The target was the bacterial ribosomal silencing factor RsfS.

Target sequence: MKDPLLVCESALEDMKAQDVKVISLKDRGTYTDNLIVATGTSSTHVQSIADRIVEYLTKSGHIVDSIEGTPNNQWVIVDAGDVVVHVFQEEQRKLYNIEKLYVHDFDFDDDEKDAQGNLNAS

Starting binder sequence: SLPAMLAFILRLGKLFIKQPELAEKMLDAFRPSREQFEEFVRRFRERYPGPEGEEFLRRLRERWRANQ

In silico complex, binder last:
């Protein structure tokens, strides 16, 4: 029905998640089409973001396969199959740097950003 | 049935094989059970056969056991 990427982005915006980045995995031969990485400002904020994502996905008829990382909330993963959302506290986001896994190389210039870095343009 | 962290490593296994330290840090953060870890090993071996995959799995098993 609704695109699960748009559903997750709506929840992230409503909860004021920070530094939201959407990474397309469509051409990587995976079962997940999109990866989303976002930051919450506290353990409570991370939990609230994750709860809202699950709520919006469920209301839209999407199945959440699993959630992991609660109640510690340093790094929470919401796996909804076609979309997977990682919500970090800032320190853990910097520490784990999972975004590094899918940067093609160090050529991350302006010509190639419009497909990856423009999440907030919605 | 895999927890989200192990499913993530499995989906991106070719990338994680090149950066096993990151997968080790994820094991520290999420601490899967023996049953979860062994199912992951089975699926990973099936999806990424060969010596590089086996080296990666050996390394992750050592880290997982160290966290017990």
């Amino acid at each position: 029905m609704k695109d699960p990427l748009l559903v997750c982005e709506s929840a992230l915006e409503d909860m004021k998640a920070q530094d939201v980045k959407v990474i397309s995995l469509k051409d990587r031969g995976t079962y997940t089409d999109n990866l989303i990485v976002a930051t919450g400002t506290s353990s409570t904020h991370v939990q609230s973001i994750a709860d809202r994502i699950v709520e919006y996905l469920t209301k839209s008829g999407h199945i959440v396969d699993s959630i992991e990382g609660t109640p510690n909330n340093q790094w929470v993963i919401v796996d909804a199959g076609d979309v997977v959302v990682h919500v970090f506290q800032e320190e853990q986001r910097k520490l784990y740097n999972i975004e590094k896994l899918y940067v093609h190389d160090f050529d991350f210039d302006d010509d190639e950003k419009d497909a990856q870095g423009n999440l907030n343009a919605s | 049935s895999l927890p989200a962290m192990l499913a993530f490593i499995l989906r991106l296994g070719k990338l994680f094989i090149k950066q096993p330290e990151l997968a080790e840090k994820m094991l520290d953060a999420f601490r899967p059970s023996r049953e979860q870890f062994e199912e992951f090993v089975r699926r990973f071996r099936e999806r990424y056969p060969g010596p590089e995959g086996e080296e990666f799995l050996r390394r992750l098993r050592e880290r997982w056991r160290a966290n017990q």

All structures and outcomes described here were predicted by computation, and none was measured experimentally.

## Variant 1

P3R/F16S/F30Y likely made the binder much looser than the starting design. Binder Phe16 had rested against target Leu101, and Phe30 against target Glu68, Gly69, Trp75 and Ile77, while Pro3 was peripheral. Making both phenylalanines more polar may have spoiled this packing, but the variant could not be placed reliably.

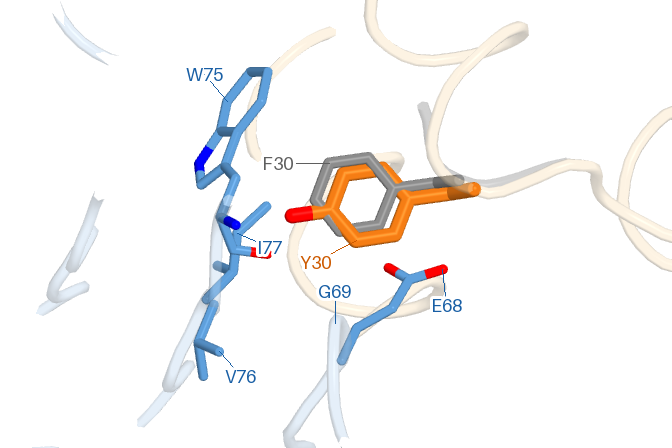
F30Y is shown near target Glu68, Trp75 and Ile77, with the variant overlaid on the earlier pose (old side chain gray, new orange, target residues blue). Dashes in these pictures mark polar contacts in a single prediction; the discussion ignores those that don't recur across predictions.

## Variant 2

Predicted binding improved with Q19N, which became the working design. This binder loop residue lay against target Leu101 before and after. The shorter amide may have suited the loop better, although the contacts did not explain the gain.

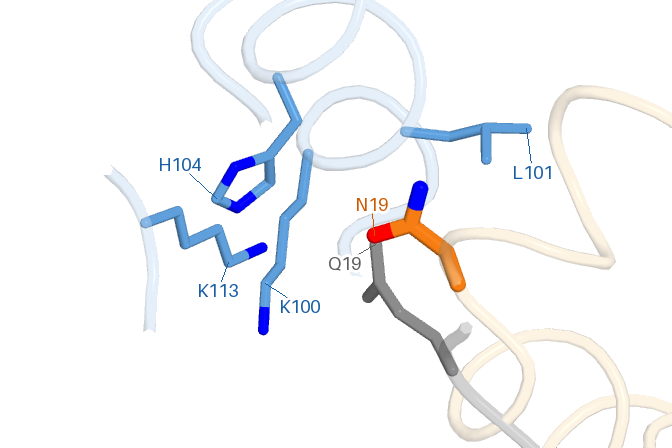
Q19N is shown beside target Lys100 and Leu101.

## Variant 3

Following M26F, the modelled complex showed impaired binding. Met26, in the binder's second helix, had packed against target Trp75, whereas phenylalanine only grazed target Tyr96 and Ile98, and the binder shifted. A rigid ring apparently fitted less well than a flexible chain.

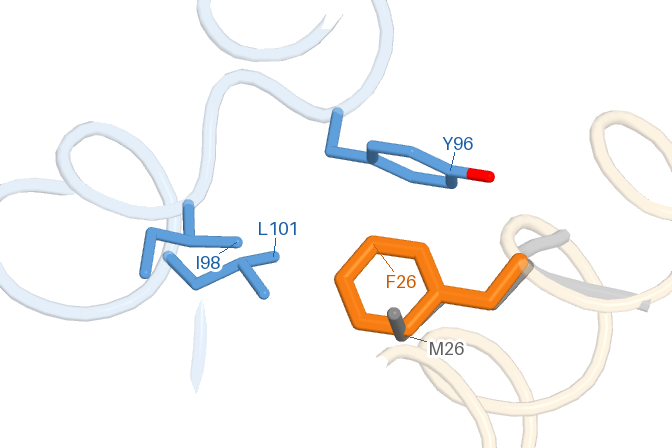
M26F is shown near target Tyr96 and Ile98, with the old binder overlaid on the new pose.

## Variant 4

With K25Q, predicted affinity increased, and the swap was kept. Glutamine preserved the second helix's contact with target Tyr96, whose ring may have preferred an uncharged neighbour. Elsewhere, binder Arg11 reached target Gly81, while binder Leu12 parted from target Tyr102.

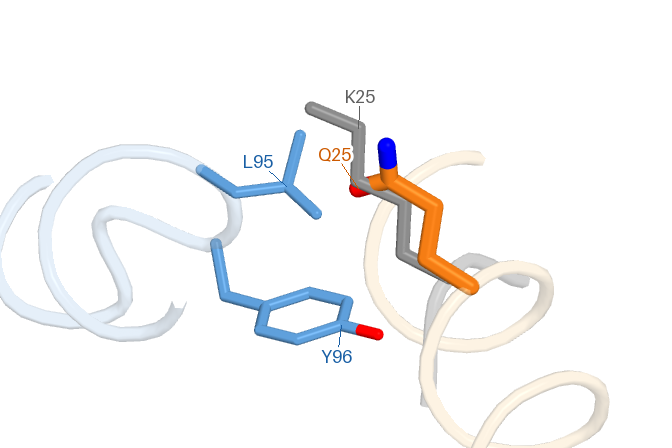
K25Q is shown beside target Leu95 and Tyr96.

## Variant 5

L12T/F16L/R31N was predicted to improve binding, and all three swaps entered the working design. In the binder's first helix, Thr12 gave up leucine's contact with target Leu25, kept target Thr30 and hydrogen-bonded to target Tyr102. Binder Leu16 still covered target Leu101, and position 31 had no lasting contact either way. The hydrogen bond was a plausible contributor, but no swap was isolated.

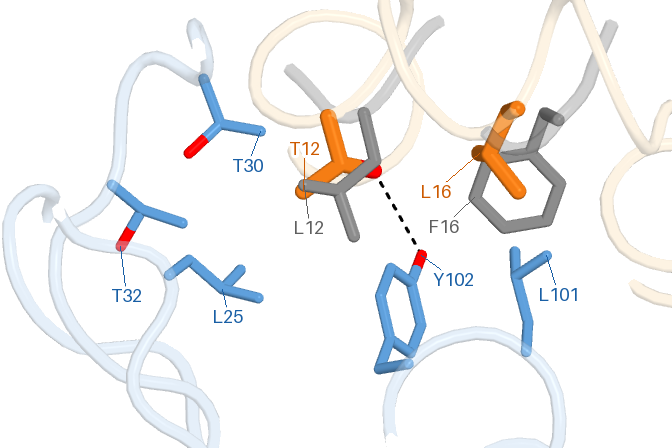
L12T/F16L is shown among target Leu25, Thr30, Leu101 and Tyr102.

## Variant 6

The predicted verdict on K14P was reduced binding. Binder Lys14 had leaned on target Gly29, but proline only brushed that loop, and binder Arg11 lost target Thr32. Lacking a backbone amide hydrogen, proline may have disturbed the first helix.

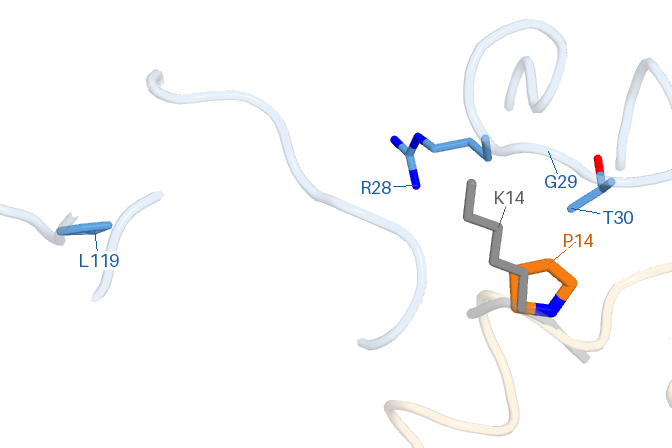
K14P is shown near target Arg28 and Gly29.

## Variant 7

E52R likely left the binder far looser than the working design. Glu52, in the binder's fourth helix, had only skimmed the target's terminal Ser122, and arginine found no stable partner. Binder Arg11 nevertheless lost its backbone hydrogen bond to target Tyr31 and its packing on target Thr32 and Gly81. The local contacts did not explain this distant effect.

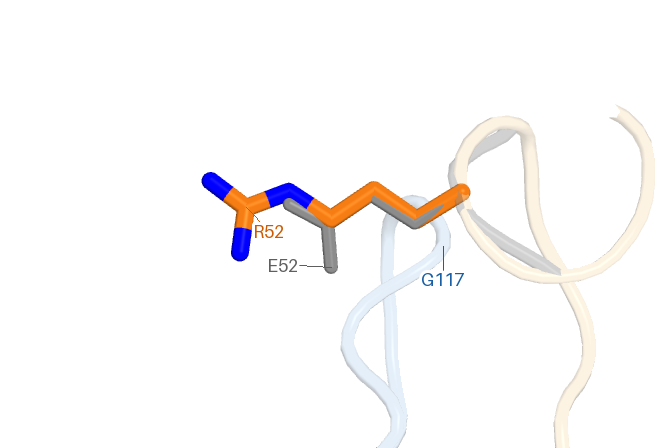
E52R is shown with target Gly117, the old binder overlaid on the new pose.

## Variant 8

Predicted binding worsened sharply with L2Y/F8N/K18I, and no dependable placement emerged. Binder Leu2 and Lys18 had been marginal, but Phe8 had sat against target Leu35, Val84, His86 and Tyr102. A small polar amide in this largely hydrophobic site was the likeliest cause, though it was not tried alone.

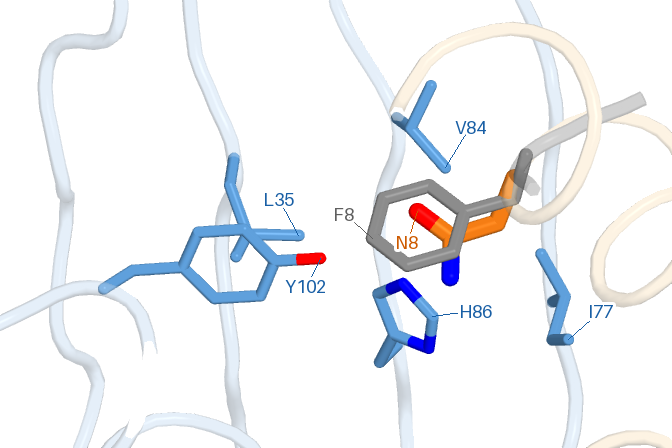
F8N is shown among target Leu35, Val84, His86 and Tyr102, with the variant overlaid on the earlier pose.

## Variant 9

Following N19V, the modelled complex showed severely impaired binding. Valine still touched target Leu101, but binder Arg11 lost its hold on target Tyr31, and binder Ala4 left target Ile67. Branching close to the backbone may have reshaped a loop that accommodated asparagine more readily.

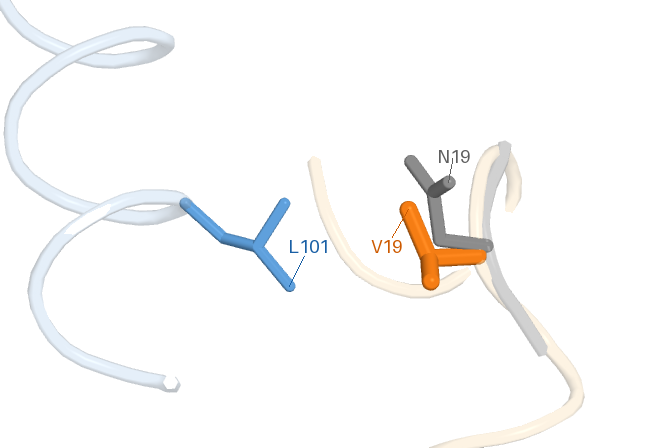
N19V is shown beside target Leu101, with the old binder overlaid on the new pose.

## Variant 10

With K14E, predicted affinity fell steeply. Position 14 lost target Gly29, the binder moved, and its Ala4 separated from target Ser66 and Ile67. Glutamate is shorter than lysine and oppositely charged, so it may have lacked the reach or been repelled by this acidic target.

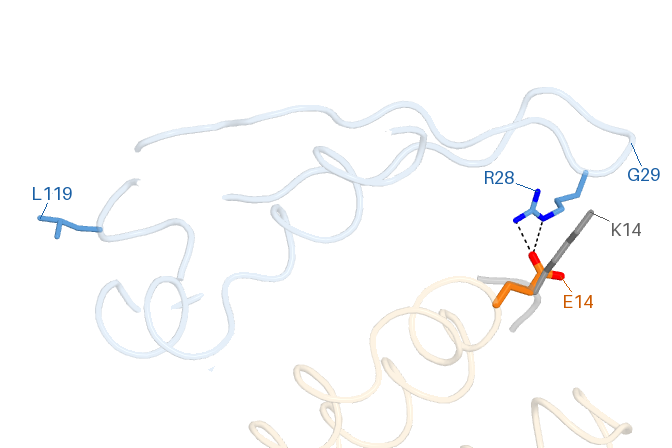
K14E is shown near target Arg28 and Gly29.

## Variant 11

K14P/Y48F/G53A was predicted to impair binding greatly. Binder positions 14 and 48 lost target Gly29 and Tyr31, respectively, while position 53 stayed off the interface. The hydrogen bond from binder Thr12 to target Tyr102 also disappeared. Proline alone had cost less, suggesting that one or both accompanying swaps added to the loss.

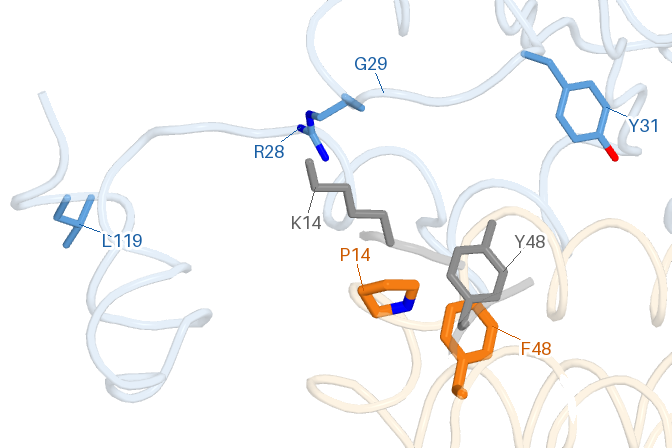
K14P/Y48F is shown near target Gly29 and Tyr31.

## Variant 12

The predicted verdict on A7K/F8I/R11Q was greatly reduced binding. Binder Arg11 had formed salt bridges with target Asp65 and Asp79, and Gln11 kept neither. Binder Ile8 left the phenylalanine's site for target Tyr31 as the pose shifted. A new salt bridge from binder Lys7 to target Asp79 apparently could not compensate.

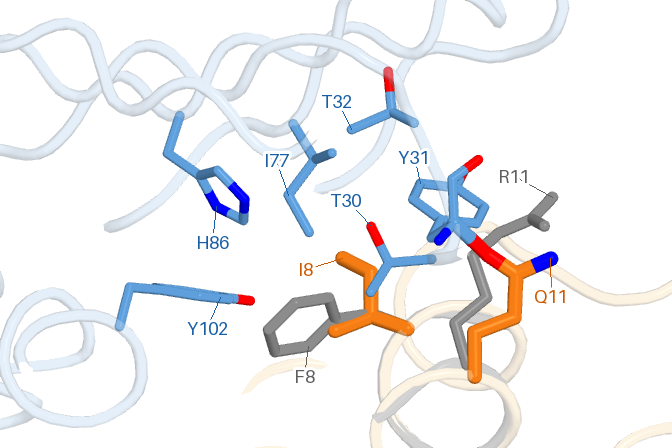
F8I/R11Q is shown near target Tyr31, His86 and Tyr102, with the old binder overlaid on the new pose.

## Variant 13

R11M/F30M/R47V likely made the binder much looser. Uncharged binder Met11 lay against target Tyr31, Ile77 and Asp79 but could form no salt bridge. Binder position 30 exchanged target Glu68, Trp75 and Ile77 for Tyr96, and position 47 lost target Tyr31. The binder docked differently, so responsibility could not be apportioned.

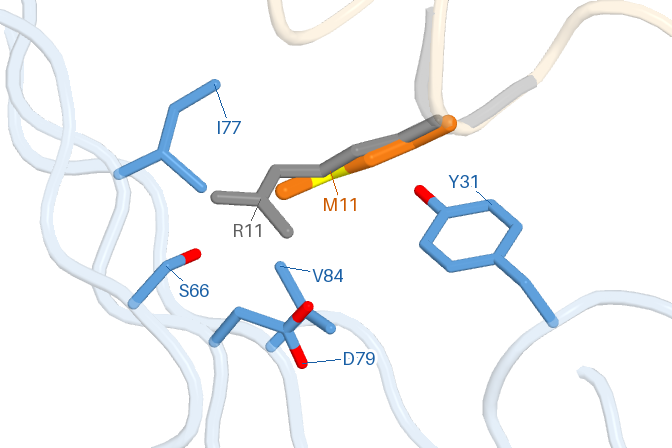
R11M is shown among target Tyr31, Ile77 and Asp79, with the old binder overlaid on the new pose.

## Variant 14

Predicted binding worsened considerably with K18H/N19W/A29I. Binder His18 made no lasting contact, while Trp19 added target Lys100 and Ile29 added target Tyr96. However, the binder shifted, and its Phe8 lost target Val84 and Tyr102. Extra bulk at the edge may have compromised the central packing.

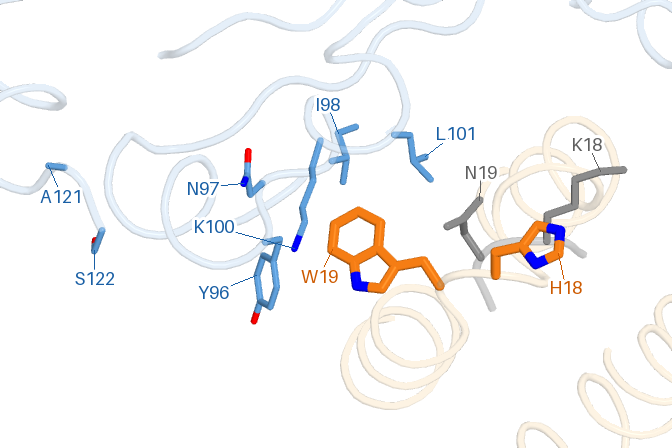
K18H/N19W is shown near target Lys100, Leu101 and Ser122.

## Variant 15

Following K18F/L22M/M26F, the modelled complex showed strongly impaired binding. Binder Phe18 had no steady partner, and Met22 extended beyond target Ile98 to Lys100 and Leu101. Binder Phe26 again abandoned target Trp75, and Ala4 lost its backbone hydrogen bond to target Ser66. The accompanying shift echoed M26F alone, although the loss was larger.

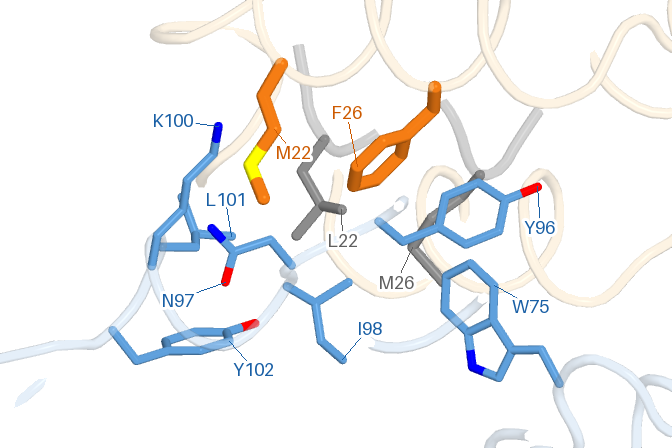
L22M/M26F is shown among target Trp75, Tyr96, Ile98 and Leu101.

## Variant 16

With F8Y, predicted affinity dropped sharply. Binder Tyr8 hydrogen-bonded to target Tyr102 and retained His86, but lost target Leu35 and Val84. The binder moved, breaking backbone hydrogen bonds to target Glu68 and Tyr31. The hydrophobic site evidently accommodated the added hydroxyl poorly.

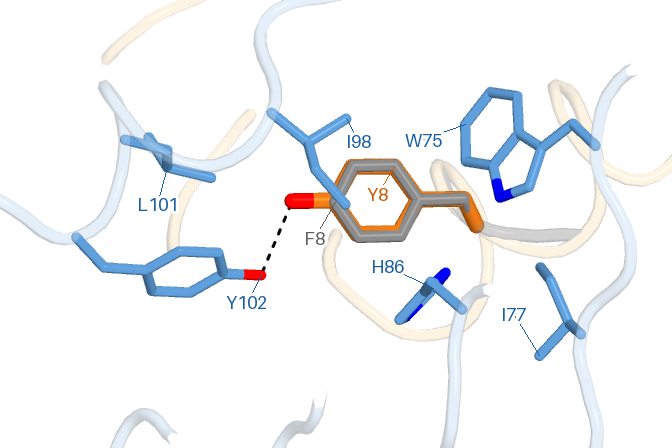
F8Y is shown near target His86 and Tyr102, with the old binder overlaid on the new pose.

## Variant 17

F8Y/R11M/L16I was expected to impair binding severely. In a different pose, binder Tyr8 hydrogen-bonded to target Tyr102 but again missed Leu35 and Val84. Binder Met11 replaced salt bridges with packing, and Ile16 lost target Leu101. These further swaps thus did not rescue the tyrosine.

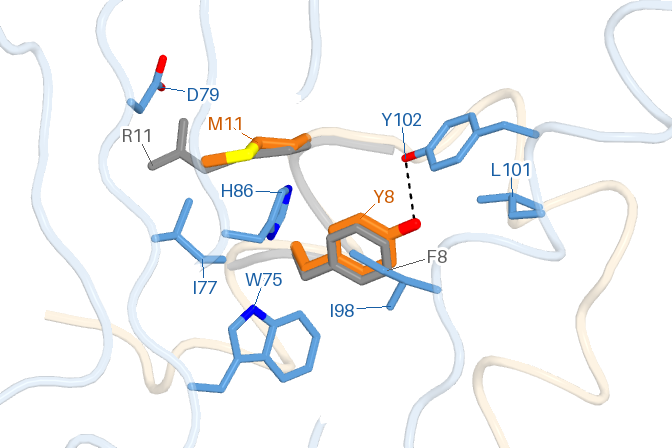
F8Y/R11M is shown among target Trp75, Asp79, His86 and Tyr102, with the old binder overlaid on the new pose.

## Variant 18

The verdict on R11K/Q36A/Y48F was a large gain in predicted binding, and all three swaps were kept. Binder Lys11 gave up target Asp65 but retained the Asp79 salt bridge and Tyr31 backbone hydrogen bond, and added a hydrogen bond to the backbone of target Gly81. Binder position 36 remained off the interface, and position 48 lost target Tyr31. Lysine's compact charged tip may have fitted better, although its effect was not isolated.

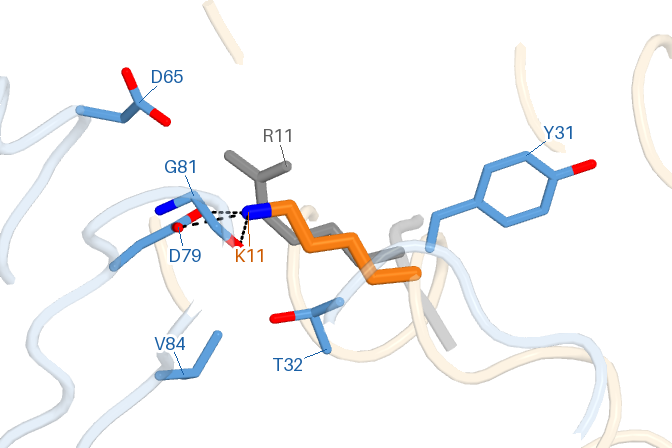
R11K is shown among target Tyr31, Asp65, Asp79 and Gly81.

## What the predictions favored

The best design carried R11K/L12T/F16L/Q19N/K25Q/R31N/Q36A/Y48F. It had a confidently modelled interface and was predicted to bind far better than the starting design.

Final binder sequence: SLPAMLAFILKTGKLLIKNPELAEQMLDAFNPSREAFEEFVRRFRERFPGPEGEEFLRRLRERWRANQ

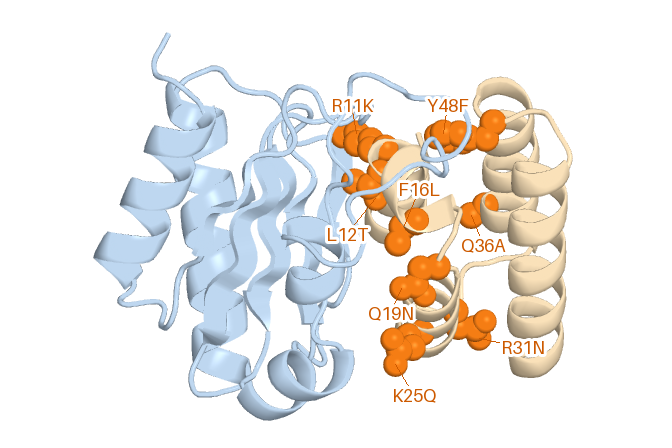
The final complex is shown with the target pale blue, the binder pale orange and the side chains that differ from the start as orange spheres.

The predictions favored a first helix secured by backbone hydrogen bonds from binder Ala4 and Met5 to target Glu68, with phenylalanine at position 8 against target Leu35, Val84, His86 and Tyr102. They also favored a positive charge at position 11 facing target Asp79, and lysine at 14 beside target Gly29. The best design paired binder Thr12 with target Tyr102 and placed leucines at 15, 16 and 22 along the target's Ile98–Tyr102 helix.

Beyond the first helix, the preferred binder residues were a short amide at 19 beside target Leu101, neutral glutamine at 25 beside target Tyr96, and flexible methionine at 26 against target Trp75, which binder Phe30 also covered.

Single swaps argued against tyrosine at 8, proline or glutamate at 14, valine at 19, phenylalanine at 26 and arginine at 52. Uncharged residues at 11 were also disfavored, though seen only in combinations. New contacts generally did not pay when they came with displacement of the first helix.